# A nanobody against a Bacillaceae thioredoxin family protein

A tyrosine on one strand of this Bacillaceae thioredoxin family protein lies between two kinds of chemistry, with acidic side chains just before it and a nonpolar proline and isoleucine just after. The binder that faces it is a 117-residue nanobody.

Target sequence: MTLQEWELSEFQENVEGKKTFAYYLYTPMCGTCQVASKMLEVAKELTPDFIIGKSDLNFVPLLANRYEVESVPCLIIFEDGYPIDKIYAFRSVPDLLEKLNREKL

Starting nanobody: QVQLVESGGGLVQAGGSLRLSCAASGITLSDYILAWYRQDPGKQRALVARIFPDGGTRYDDSVKGRFTISRDNAKNTVHLQMNSLKPEDTAVYYCNARNYLKSVDYWGQGTQVTVSS

Here is the predicted structure of the unmutated complex.
């Protein structure tokens, strides 16, 4: 299941709507982002009701500053529109599923 | 050195009340997302209540209307008022302070709450 590419406005709508979601930031020239993207696609298949979107950081540079994104790949977990976790280490699909588990947030 | 120290746990009869407190040293809680978690034997920690810096709150469905999370920035504390306690509320309760920008996630040592029937 391919992750949906978000425009900045779509990201903002999820924040303003107080949604719970994960936001994946990458760049096209990032080799480790390819692996992270595949792990997230598998995780999305296993938890299809969890909202996951992605953006190329080059098109949302304001978000790099706002969330102090230090490198890619980067996953930011939002709960009710609030950022609650920022993940740079994509260790395994089971680890990602644990991070996305709403009972543990 | 950062410490979160819980207090206020103990043994209480069903229908009773407890107030958990968590005092922080080494950090100022006003900028933190604060939460209470619980851990049942053999299970992973589960969110009970969360309070955001702007005052927004979130509760597990099983405690809505019975538990109230609050913060006291002047005293650098977070609290959980637990009313109408049930035997199934028996667990170790943990205070948590999180700031995702600083990549910090602090935990207290836990306080036992035991509700007898």
């Amino acid at each position: 299941m391919t992750l949906q590419e978000w425009e900045l406005s779509e990201f903002q709508e999820n924040v303003e709507g107080k949604k719970t979601f994960a936001y994946y930031l990458y760049t096209p020239m990032c080799g480790t982002c390819q692996v992270a993207s595949k792990m997230l696609e598998v995780a999305k298949e296993l938890t299809p009701d969890f909202i996951i979107g992605k953006s190329d950081l080059n098109f949302v540079p304001l978000l790099a500053n706002r969330y102090e994104v230090e490198s890619v790949p980067c996953l930011i977990i939002f709960e009710d529109g609030y950022p609650i976790d920022k993940i740079y280490a994509f260790r395994s699909v089971p680890d990602l599923l644990e991070k996305l588990n709403r009972e543990k947030l | 050195q950062v410490q979160l120290v819980e207090s206020g746990g103990g043994l209480v009869q069903a229908g009773g009340s407890l107030r958990l407190s968590c005092a922080a040293s080494g950090i100022t809680l006003s900028d933190y997302i604060l939460a209470w978690y619980r851990q049942d034997p053999g299970k992973q920690r589960a969110l009970v209540a969360r309070i955001f810096p702007d005052g927004g709150t979130r509760y597990d469905d099983s405690v809505k209307g019975r538990f109230t999370i609050s913060r006291d920035n002047a005293k650098n504390t977070v609290h959980l008022q637990m009313n109408s306690l049930k035997p199934e509320d028996t667990a170790v309760y943990y205070c948590n302070a999180r700031n995702y920008l600083k990549s910090v996630d602090y935990w207290g040592q836990g306080t036992q709450v035991t509700v007898s029937s």

Residues are numbered sequentially along each chain, without an antibody numbering scheme. All structures and all shifts in binding described here come from computation, and none has been checked by experiment.

That tyrosine is target Y82, and the nanobody's CDR2 loop rests on it through F52 and D54. Binder R50 and R58 form salt bridges with target E79. In CDR1, I33 touches target I84. In CDR3, Y100 lies along target P83, I84 and D85, and L101 meets target Y67 and E68. Framework residues hold the target's C-terminal tail. Each mutant is built from, and compared with, the best design so far, called the template.

## R50T, F52G and D54N

The R50T, F52G, D54N mutant is far less likely to bind, by the model, and has no reliable pose. Threonine cannot reproduce the R50 salt bridge to target E79, and glycine leaves no side chain to cover target Y82. Either loss could matter, as could neutralizing D54.

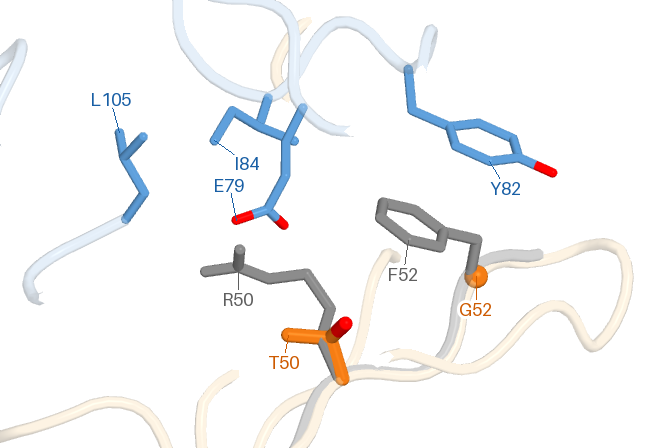
R50T and F52G overlaid on the template's pose near target E79, Y82 and I84, with old side chains gray, new ones orange and target residues blue. Each close-up shows one of several predicted models, with close polar atoms joined by dashes; the text follows the consensus of the predictions, so the two can differ.

## R50G, F52L and D54Y

Together, R50G, F52L and D54Y are expected to reduce affinity sharply. No convincing complex emerges. Leucine keeps position 52 nonpolar and tyrosine brings a ring to position 54, both formerly in contact with target Y82, but neither replaces the charge that R50 offered target E79.

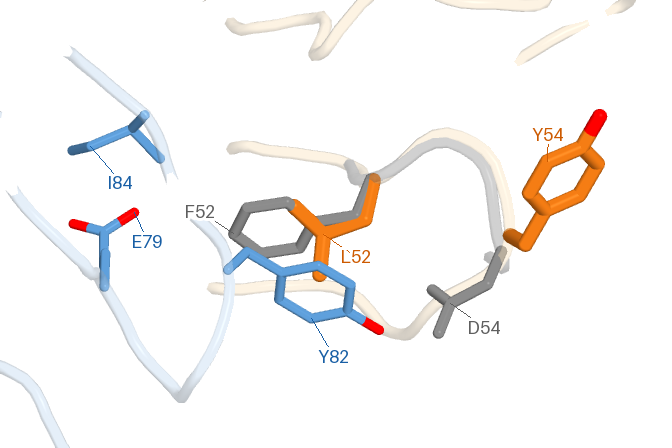
F52L and D54Y superimposed on the template's pose, with target E79, Y82 and I84.

## F52Y

F52Y alone is expected to enhance affinity. The ring still packs against target Y82, and the residue now also touches and hydrogen-bonds to target E79 and D80. The added hydroxyl is the likely reason, since it suits the border between an aromatic surface and an acidic one. Elsewhere, binder R45 gains a main-chain hydrogen bond with target L105. This mutant becomes the template.

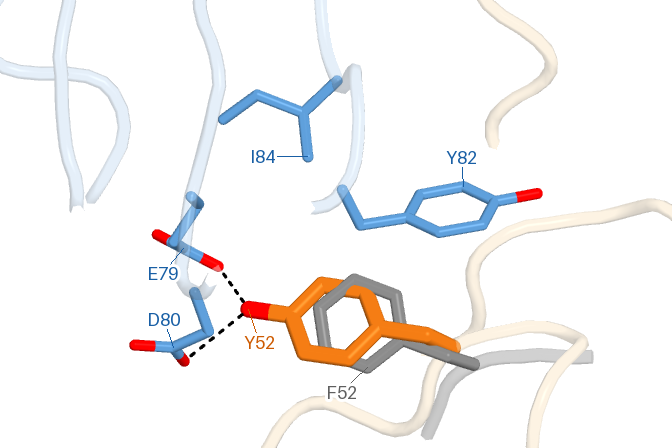
F52Y beside target E79, D80, Y82 and I84.

## Y52I, D54E and Y100E

With Y52I, D54E and Y100E, the nanobody is much less likely to bind, by the model, and its placement is uncertain. Isoleucine cannot make the hydrogen bonds of Y52. Glutamate at 100 would put a charge where a ring covered target Y67, P83 and I84, close to the like-charged target D85. Binder D54 has only a glancing contact to lose.

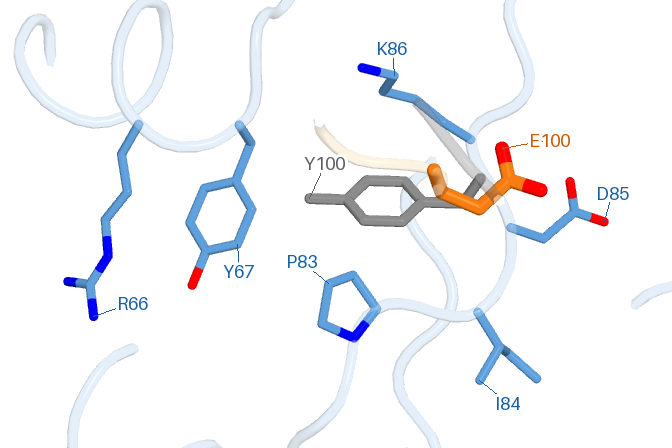
Y100E with target Y67, P83, I84 and D85.

## I33L, P53I, R58L and Y100N

A large drop in affinity is expected from I33L, P53I, R58L and Y100N, which yield no dependable pose. In the template, R58 pairs with target E79, D80 and E103, something leucine cannot do. Asparagine offers little of the packing surface of Y100, and the other two mutations alter residues that touch target Y82.

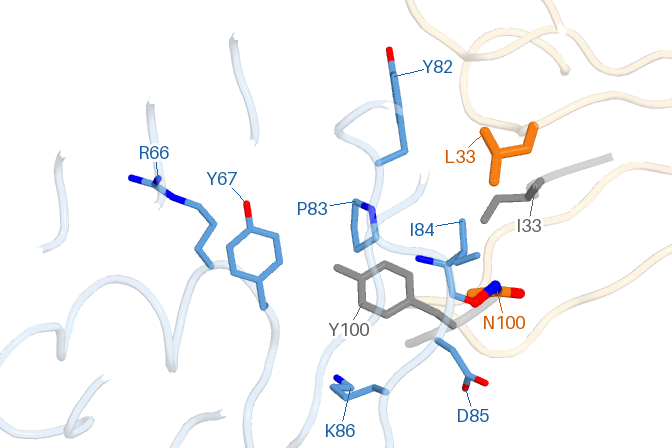
Y100N and I33L near target Y67, Y82, P83 and I84.

## I33F, N99D, Y100F and S103N

The combination of I33F, N99D, Y100F and S103N is expected to enhance affinity greatly. F33 adds target P83 to the Y82 and I84 that isoleucine touched. F100 keeps the tyrosine's partners and also reaches target I76 and K86, perhaps because a ring without a hydroxyl settles more easily into this largely nonpolar patch.

Binder N103 hydrogen-bonds to the main chain of target K86, where serine had no lasting contact, while position 99 has none before or after. The framework also gains contacts with target R102 and K104, although binder P53 leaves target Y82. No single mutation can be credited, and all four pass into the template.

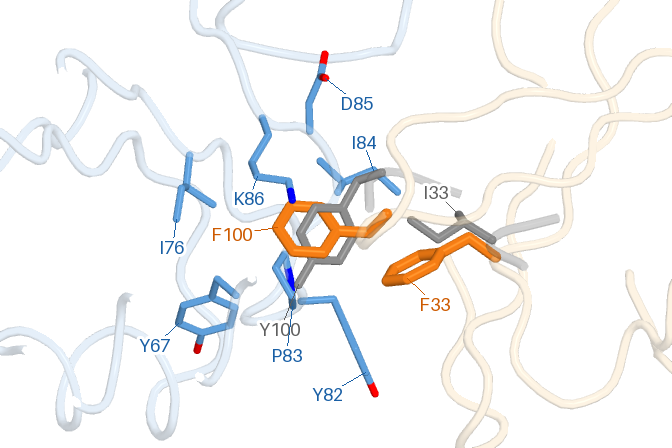
Y100F and I33F against target Y67, I76, Y82, P83, I84 and K86.

## F33M, Y52M and R98Y

The mutant carrying F33M, Y52M and R98Y is far less likely to bind, by the model. M33 retains only target I84, and M52 makes no hydrogen bonds to target E79 or D80. Y98 bonds to the main chain of target K86 but gives up the arginine's salt bridge with target D85 and its bond to the main chain of target I84. The pose shifts, and the new contacts apparently do not compensate.

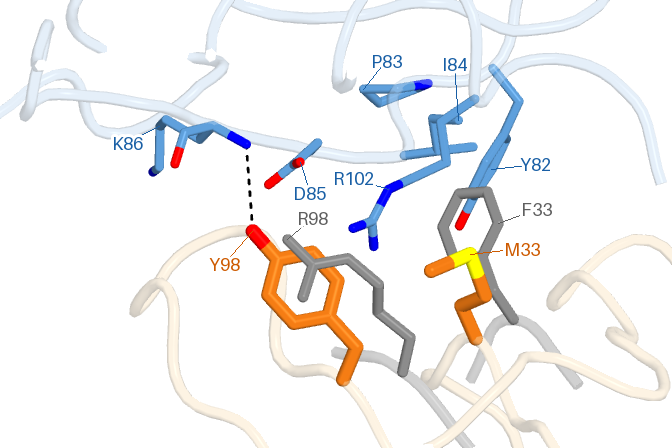
R98Y and F33M with target Y82, P83, I84, D85 and K86.

## F33I, F100Y, K102R and N103S

F33I, F100Y, K102R and N103S are expected to reduce affinity substantially. Three of them restore starting residues. I33 loses target P83, and Y100 loses target Y67, I76 and K86. S103 still bonds to the main chain of target K86 and adds a bond to target D85, while binder position 102 has no stable contact in either form. Reduced packing at 33 and 100 is therefore the likelier cause.

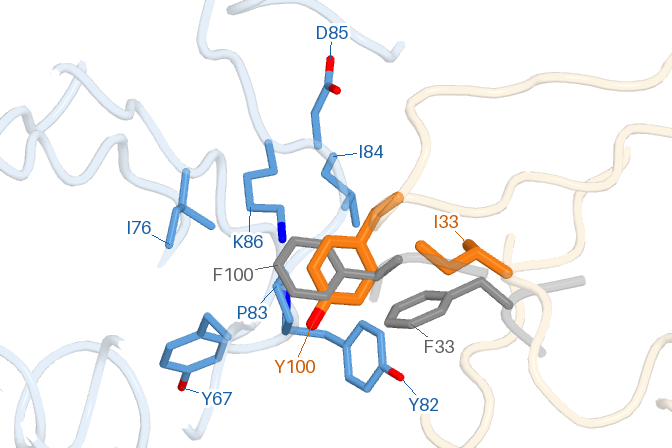
F100Y and F33I near target Y67, I76, Y82, P83 and I84.

## F33D, D54I and N103S

By the model, F33D, D54I and N103S make binding far less likely, and no pose is well supported. Aspartate at 33 would face the nonpolar surfaces of target Y82, P83 and I84, a poor setting for a charge. Isoleucine at 54 also cannot keep the hydrogen bond that D54 makes to target Y82 in the template.

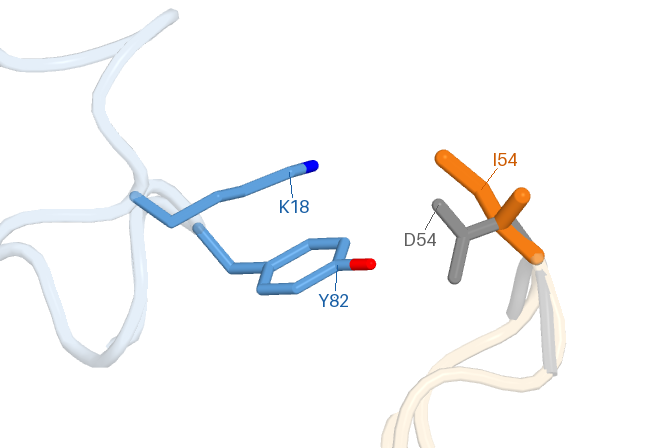
D54I laid onto the template's pose, with target K18 and Y82.

## R50F, Y52L, R98Y and L101N

Affinity is expected to fall steeply with R50F, Y52L, R98Y and L101N. The model finds no secure arrangement. The mutant lacks the arginines that paired with target E79 and D85, as well as the hydroxyl at 52, and it puts a polar amide where L101 packed against target Y67. Nonpolar bulk seems a poor substitute for charge opposite these acids.

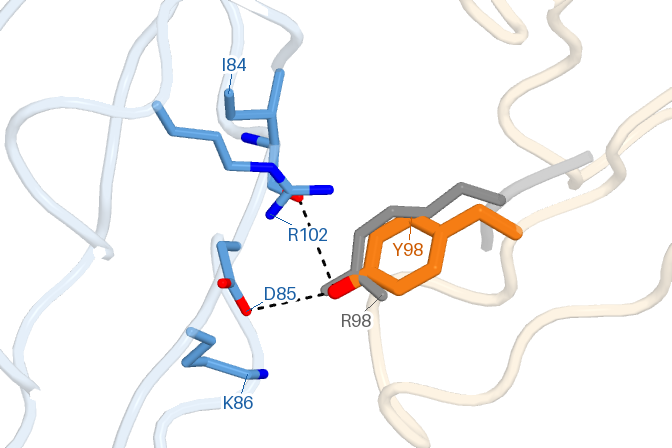
R98Y beside target I84, D85, K86 and R102.

## F33I, Y52R and F100Y

The F33I, Y52R, F100Y mutant is much less likely to bind, by the model. R52 looks well matched, forming salt bridges with target E79 and D80. However, I33 loses target P83, Y100 keeps only target P83 and I84, and several framework contacts with the tail disappear. The new charge pairs apparently cannot offset these losses, though the effect of arginine alone remains unknown.

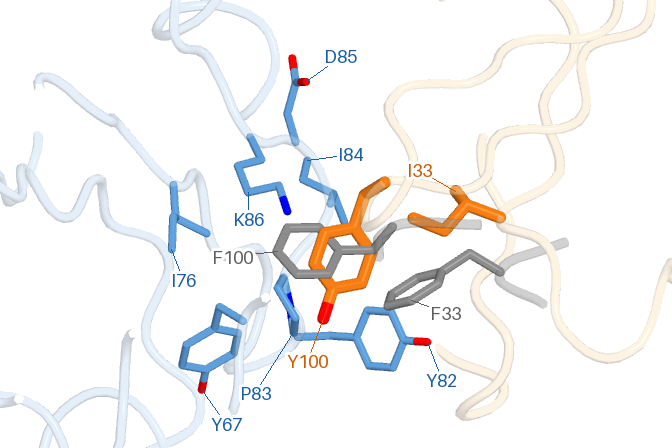
F100Y and F33I with target Y67, I76, Y82, P83 and I84.

## Y32V, L34V and L101F

Y32V, L34V and L101F make the nanobody more likely to bind, by the model. Positions 32 and 34 have no persistent target contact before or after. F101 touches target Y67 and E68 as leucine did, and a main-chain hydrogen bond to target K86 is lost. The contacts do not explain the gain, which might reflect ring packing on target Y67 or a subtle change in CDR1 shape. All three mutations join the template.

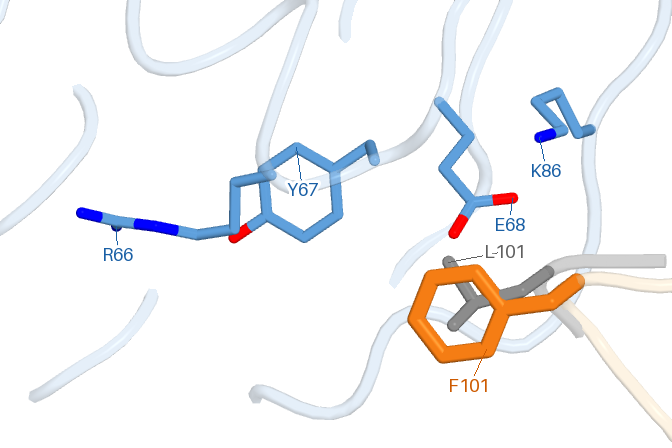
L101F next to target R66, Y67, E68 and K86.

## R50N, Y52V, R98Q and F100E

R50N, Y52V, R98Q and F100E are expected to reduce affinity severely and leave the pose unresolved. The two amides can donate hydrogen bonds but have no charge to pair with target E79 and D85. Valine removes the ring and hydroxyl at 52, and glutamate replaces the broad nonpolar contact of F100.

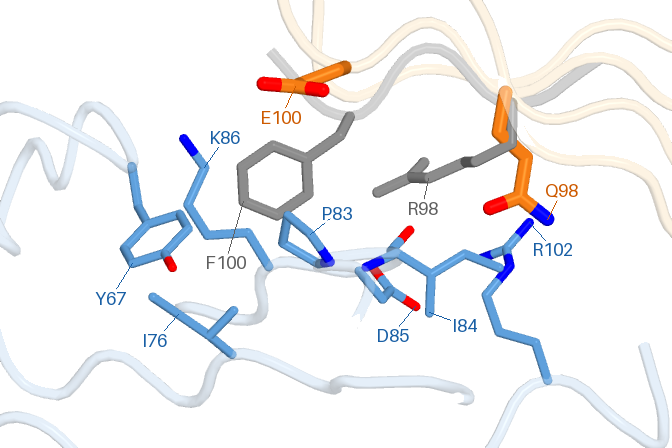
F100E and R98Q overlaid on the template's pose, with target Y67, I76, I84, D85 and R102.

## F33M, R98V, F101N and N103H

Binding becomes far less likely, by the model, with F33M, R98V, F101N and N103H. V98 only grazes the target and has no salt bridge to its D85. M33 loses target Y82 and P83, and N101 loses target Y67. H103 preserves the bond to the main chain of target K86 and adds packing on target K86 and Y88, so the other three mutations are the more plausible causes.

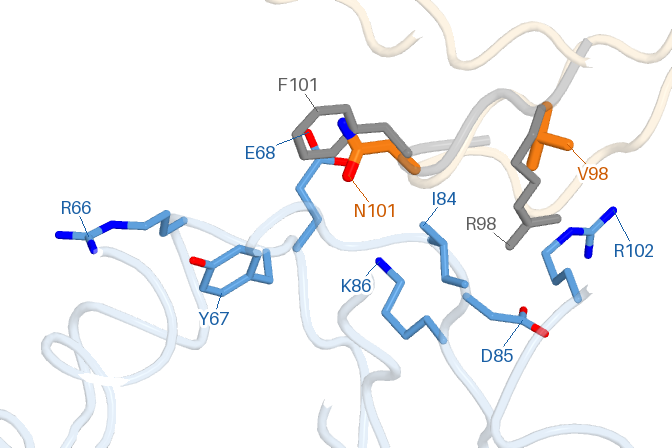
R98V and F101N near target Y67, E68, I84, D85 and R102.

## Y52P, R58K and F100Y

The Y52P, R58K, F100Y mutant is less likely to bind, by the model, though the decline is not a steep one. P52 merely brushes target D80 and Y82. K58 keeps salt bridges with target E79 and E103 but loses target D80. Here Y100 retains all the phenylalanine's partners and hydrogen-bonds to the main chain of target Y67. The site can thus accommodate the hydroxyl, and the decline may arise mainly in CDR2.

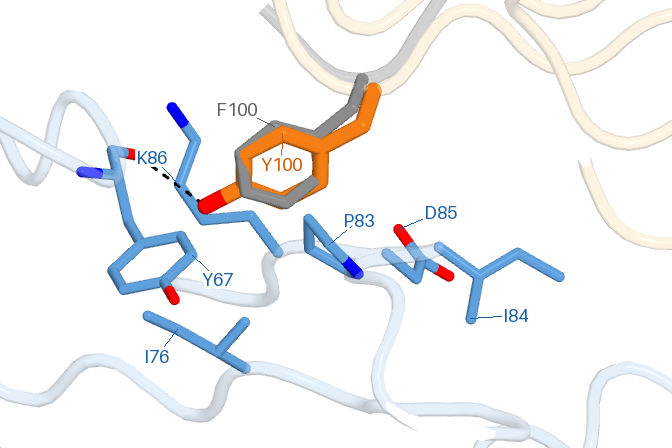
F100Y among target Y67, I76, P83, I84, D85 and K86.

## F33I, Y52M and F101V

A marked reduction in affinity is expected for F33I, Y52M and F101V, which replace three rings with aliphatic side chains. I33 no longer touches target P83, and V101 falls short of target Y67. M52 packs on target E79, Y82 and I84 without the tyrosine's hydrogen bonds, and binder D54 loses its bond to target Y82. Nonpolar character alone appears insufficient across these positions.

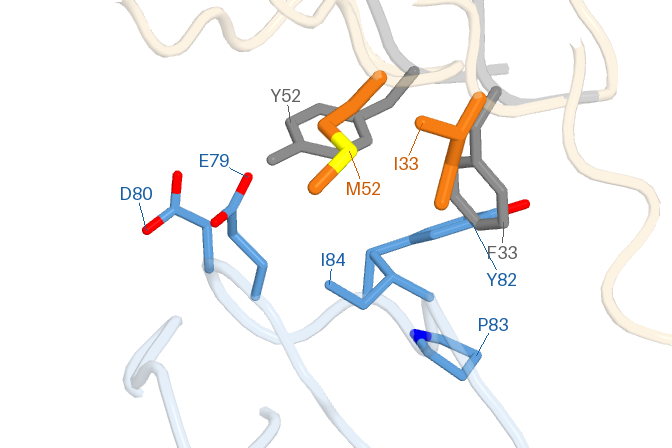
Y52M and F33I with target E79, D80, Y82, P83 and I84.

## F33W, D54E, N96R and N103V

F33W, D54E, N96R and N103V are expected to lower affinity by a wide margin. W33 gains a hydrogen bond to the main chain of target I84 but loses target P83. E54, though still acidic, no longer bonds to target Y82, and V103 touches target K86 without bonding to it. Position 96 is marginal in both forms. The lost hydrogen bonds may matter as much as the larger ring.

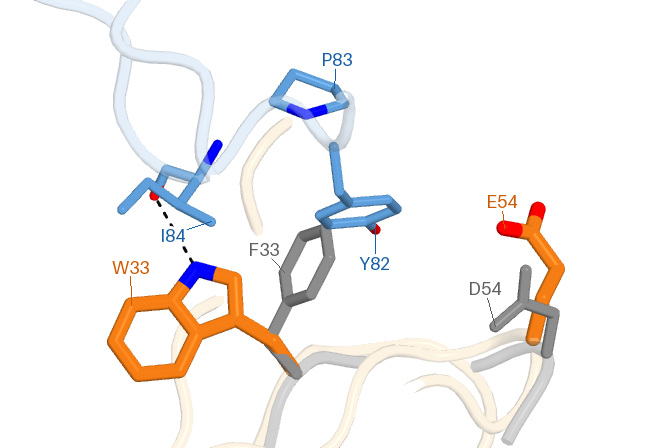
F33W and D54E against target Y82, P83 and I84.

## R50V, D54H, F100I and F101Y

The mutant with R50V, D54H, F100I and F101Y is far less likely to bind, by the model, which cannot place it with confidence. Valine removes a salt bridge to target E79, and isoleucine lacks the flat face that F100 spreads from target Y67 to K86. Any effect of H54 near target Y82, or of Y101 near target Y67, is hidden among these changes.

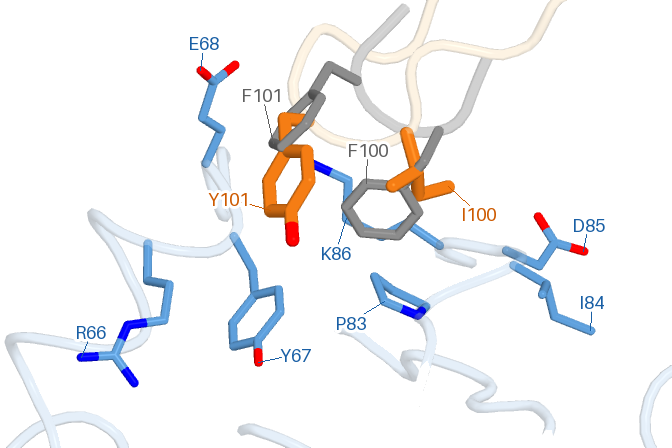
F100I and F101Y near target Y67, E68, P83, I84 and K86.

## R50H, R58N and R98H

Introducing R50H, R58N and R98H is expected to reduce affinity drastically, with no trustworthy pose remaining. The three arginines supplied salt bridges to target E79, D80, D85 and E103. Asparagine is neutral, as histidine mostly is at physiological pH, and both are shorter than arginine. Lost charge and reach probably outweigh any relief of repulsion from target R102, which lies near binder R50 and R98.

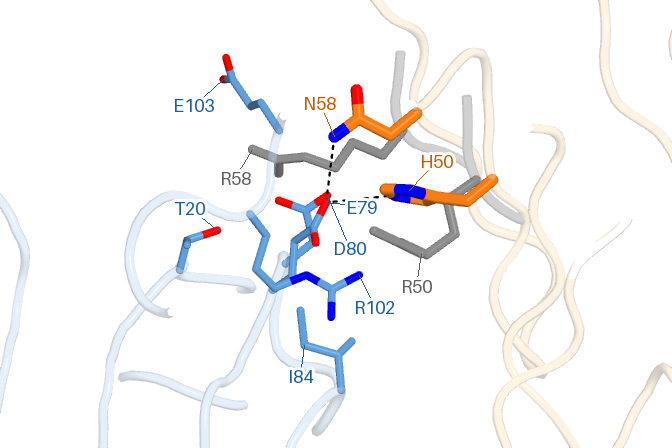
R58N and R50H with target E79, D80, R102 and E103.

## The resulting design

The best design is the template formed by adding Y32V, L34V and L101F to the earlier F52Y, I33F, N99D, Y100F and S103N. By the model, it is far more likely to bind than the starting nanobody, and its interface is predicted with confidence.

Final nanobody: QVQLVESGGGLVQAGGSLRLSCAASGITLSDVFVAWYRQDPGKQRALVARIYPDGGTRYDDSVKGRFTISRDNAKNTVHLQMNSLKPEDTAVYYCNARDFFKNVDYWGQGTQVTVSS

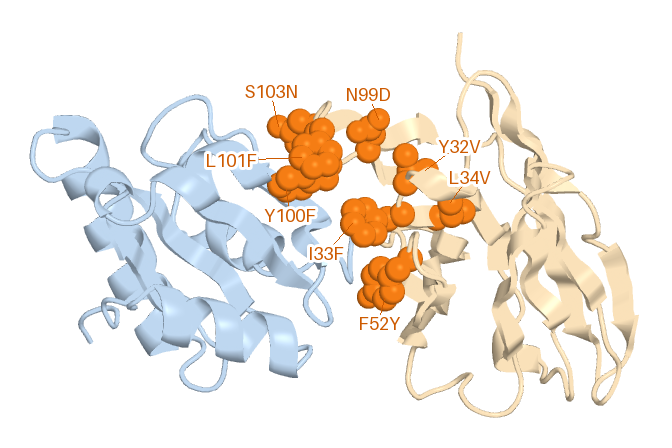
The final complex, with the target pale blue, the binder pale orange and the side chains that differ from the start shown as orange spheres.

## What this target asks of a binder

The predictions favor aromatic rings over the target's nonpolar surface: binder F33 on target Y82, P83 and I84, F100 across target Y67, I76 and P83 through K86, and F101 against target Y67. At binder position 52 they favor tyrosine, which both packs on target Y82 and hydrogen-bonds to target E79 and D80. This is the only preference established by a single mutation; the others are inferred from combinations.

Opposite the acids, the predictions favor long, positive side chains: binder R50 for target E79, R58 for target E79, D80 and E103, and R98 for target D85. Short polar residues complete the fit, with binder D54 bonding to target Y82 and N103 to the main chain of target K86. The framework's hold on target R102 through L105 also appears worth preserving.

The changes to avoid, on these predictions, are removing the arginines, putting acids at binder positions 33 or 100, and exchanging the contacting rings for aliphatic or small polar side chains. An added salt bridge or hydrogen bond does not appear to make up for packing and polar contacts lost elsewhere.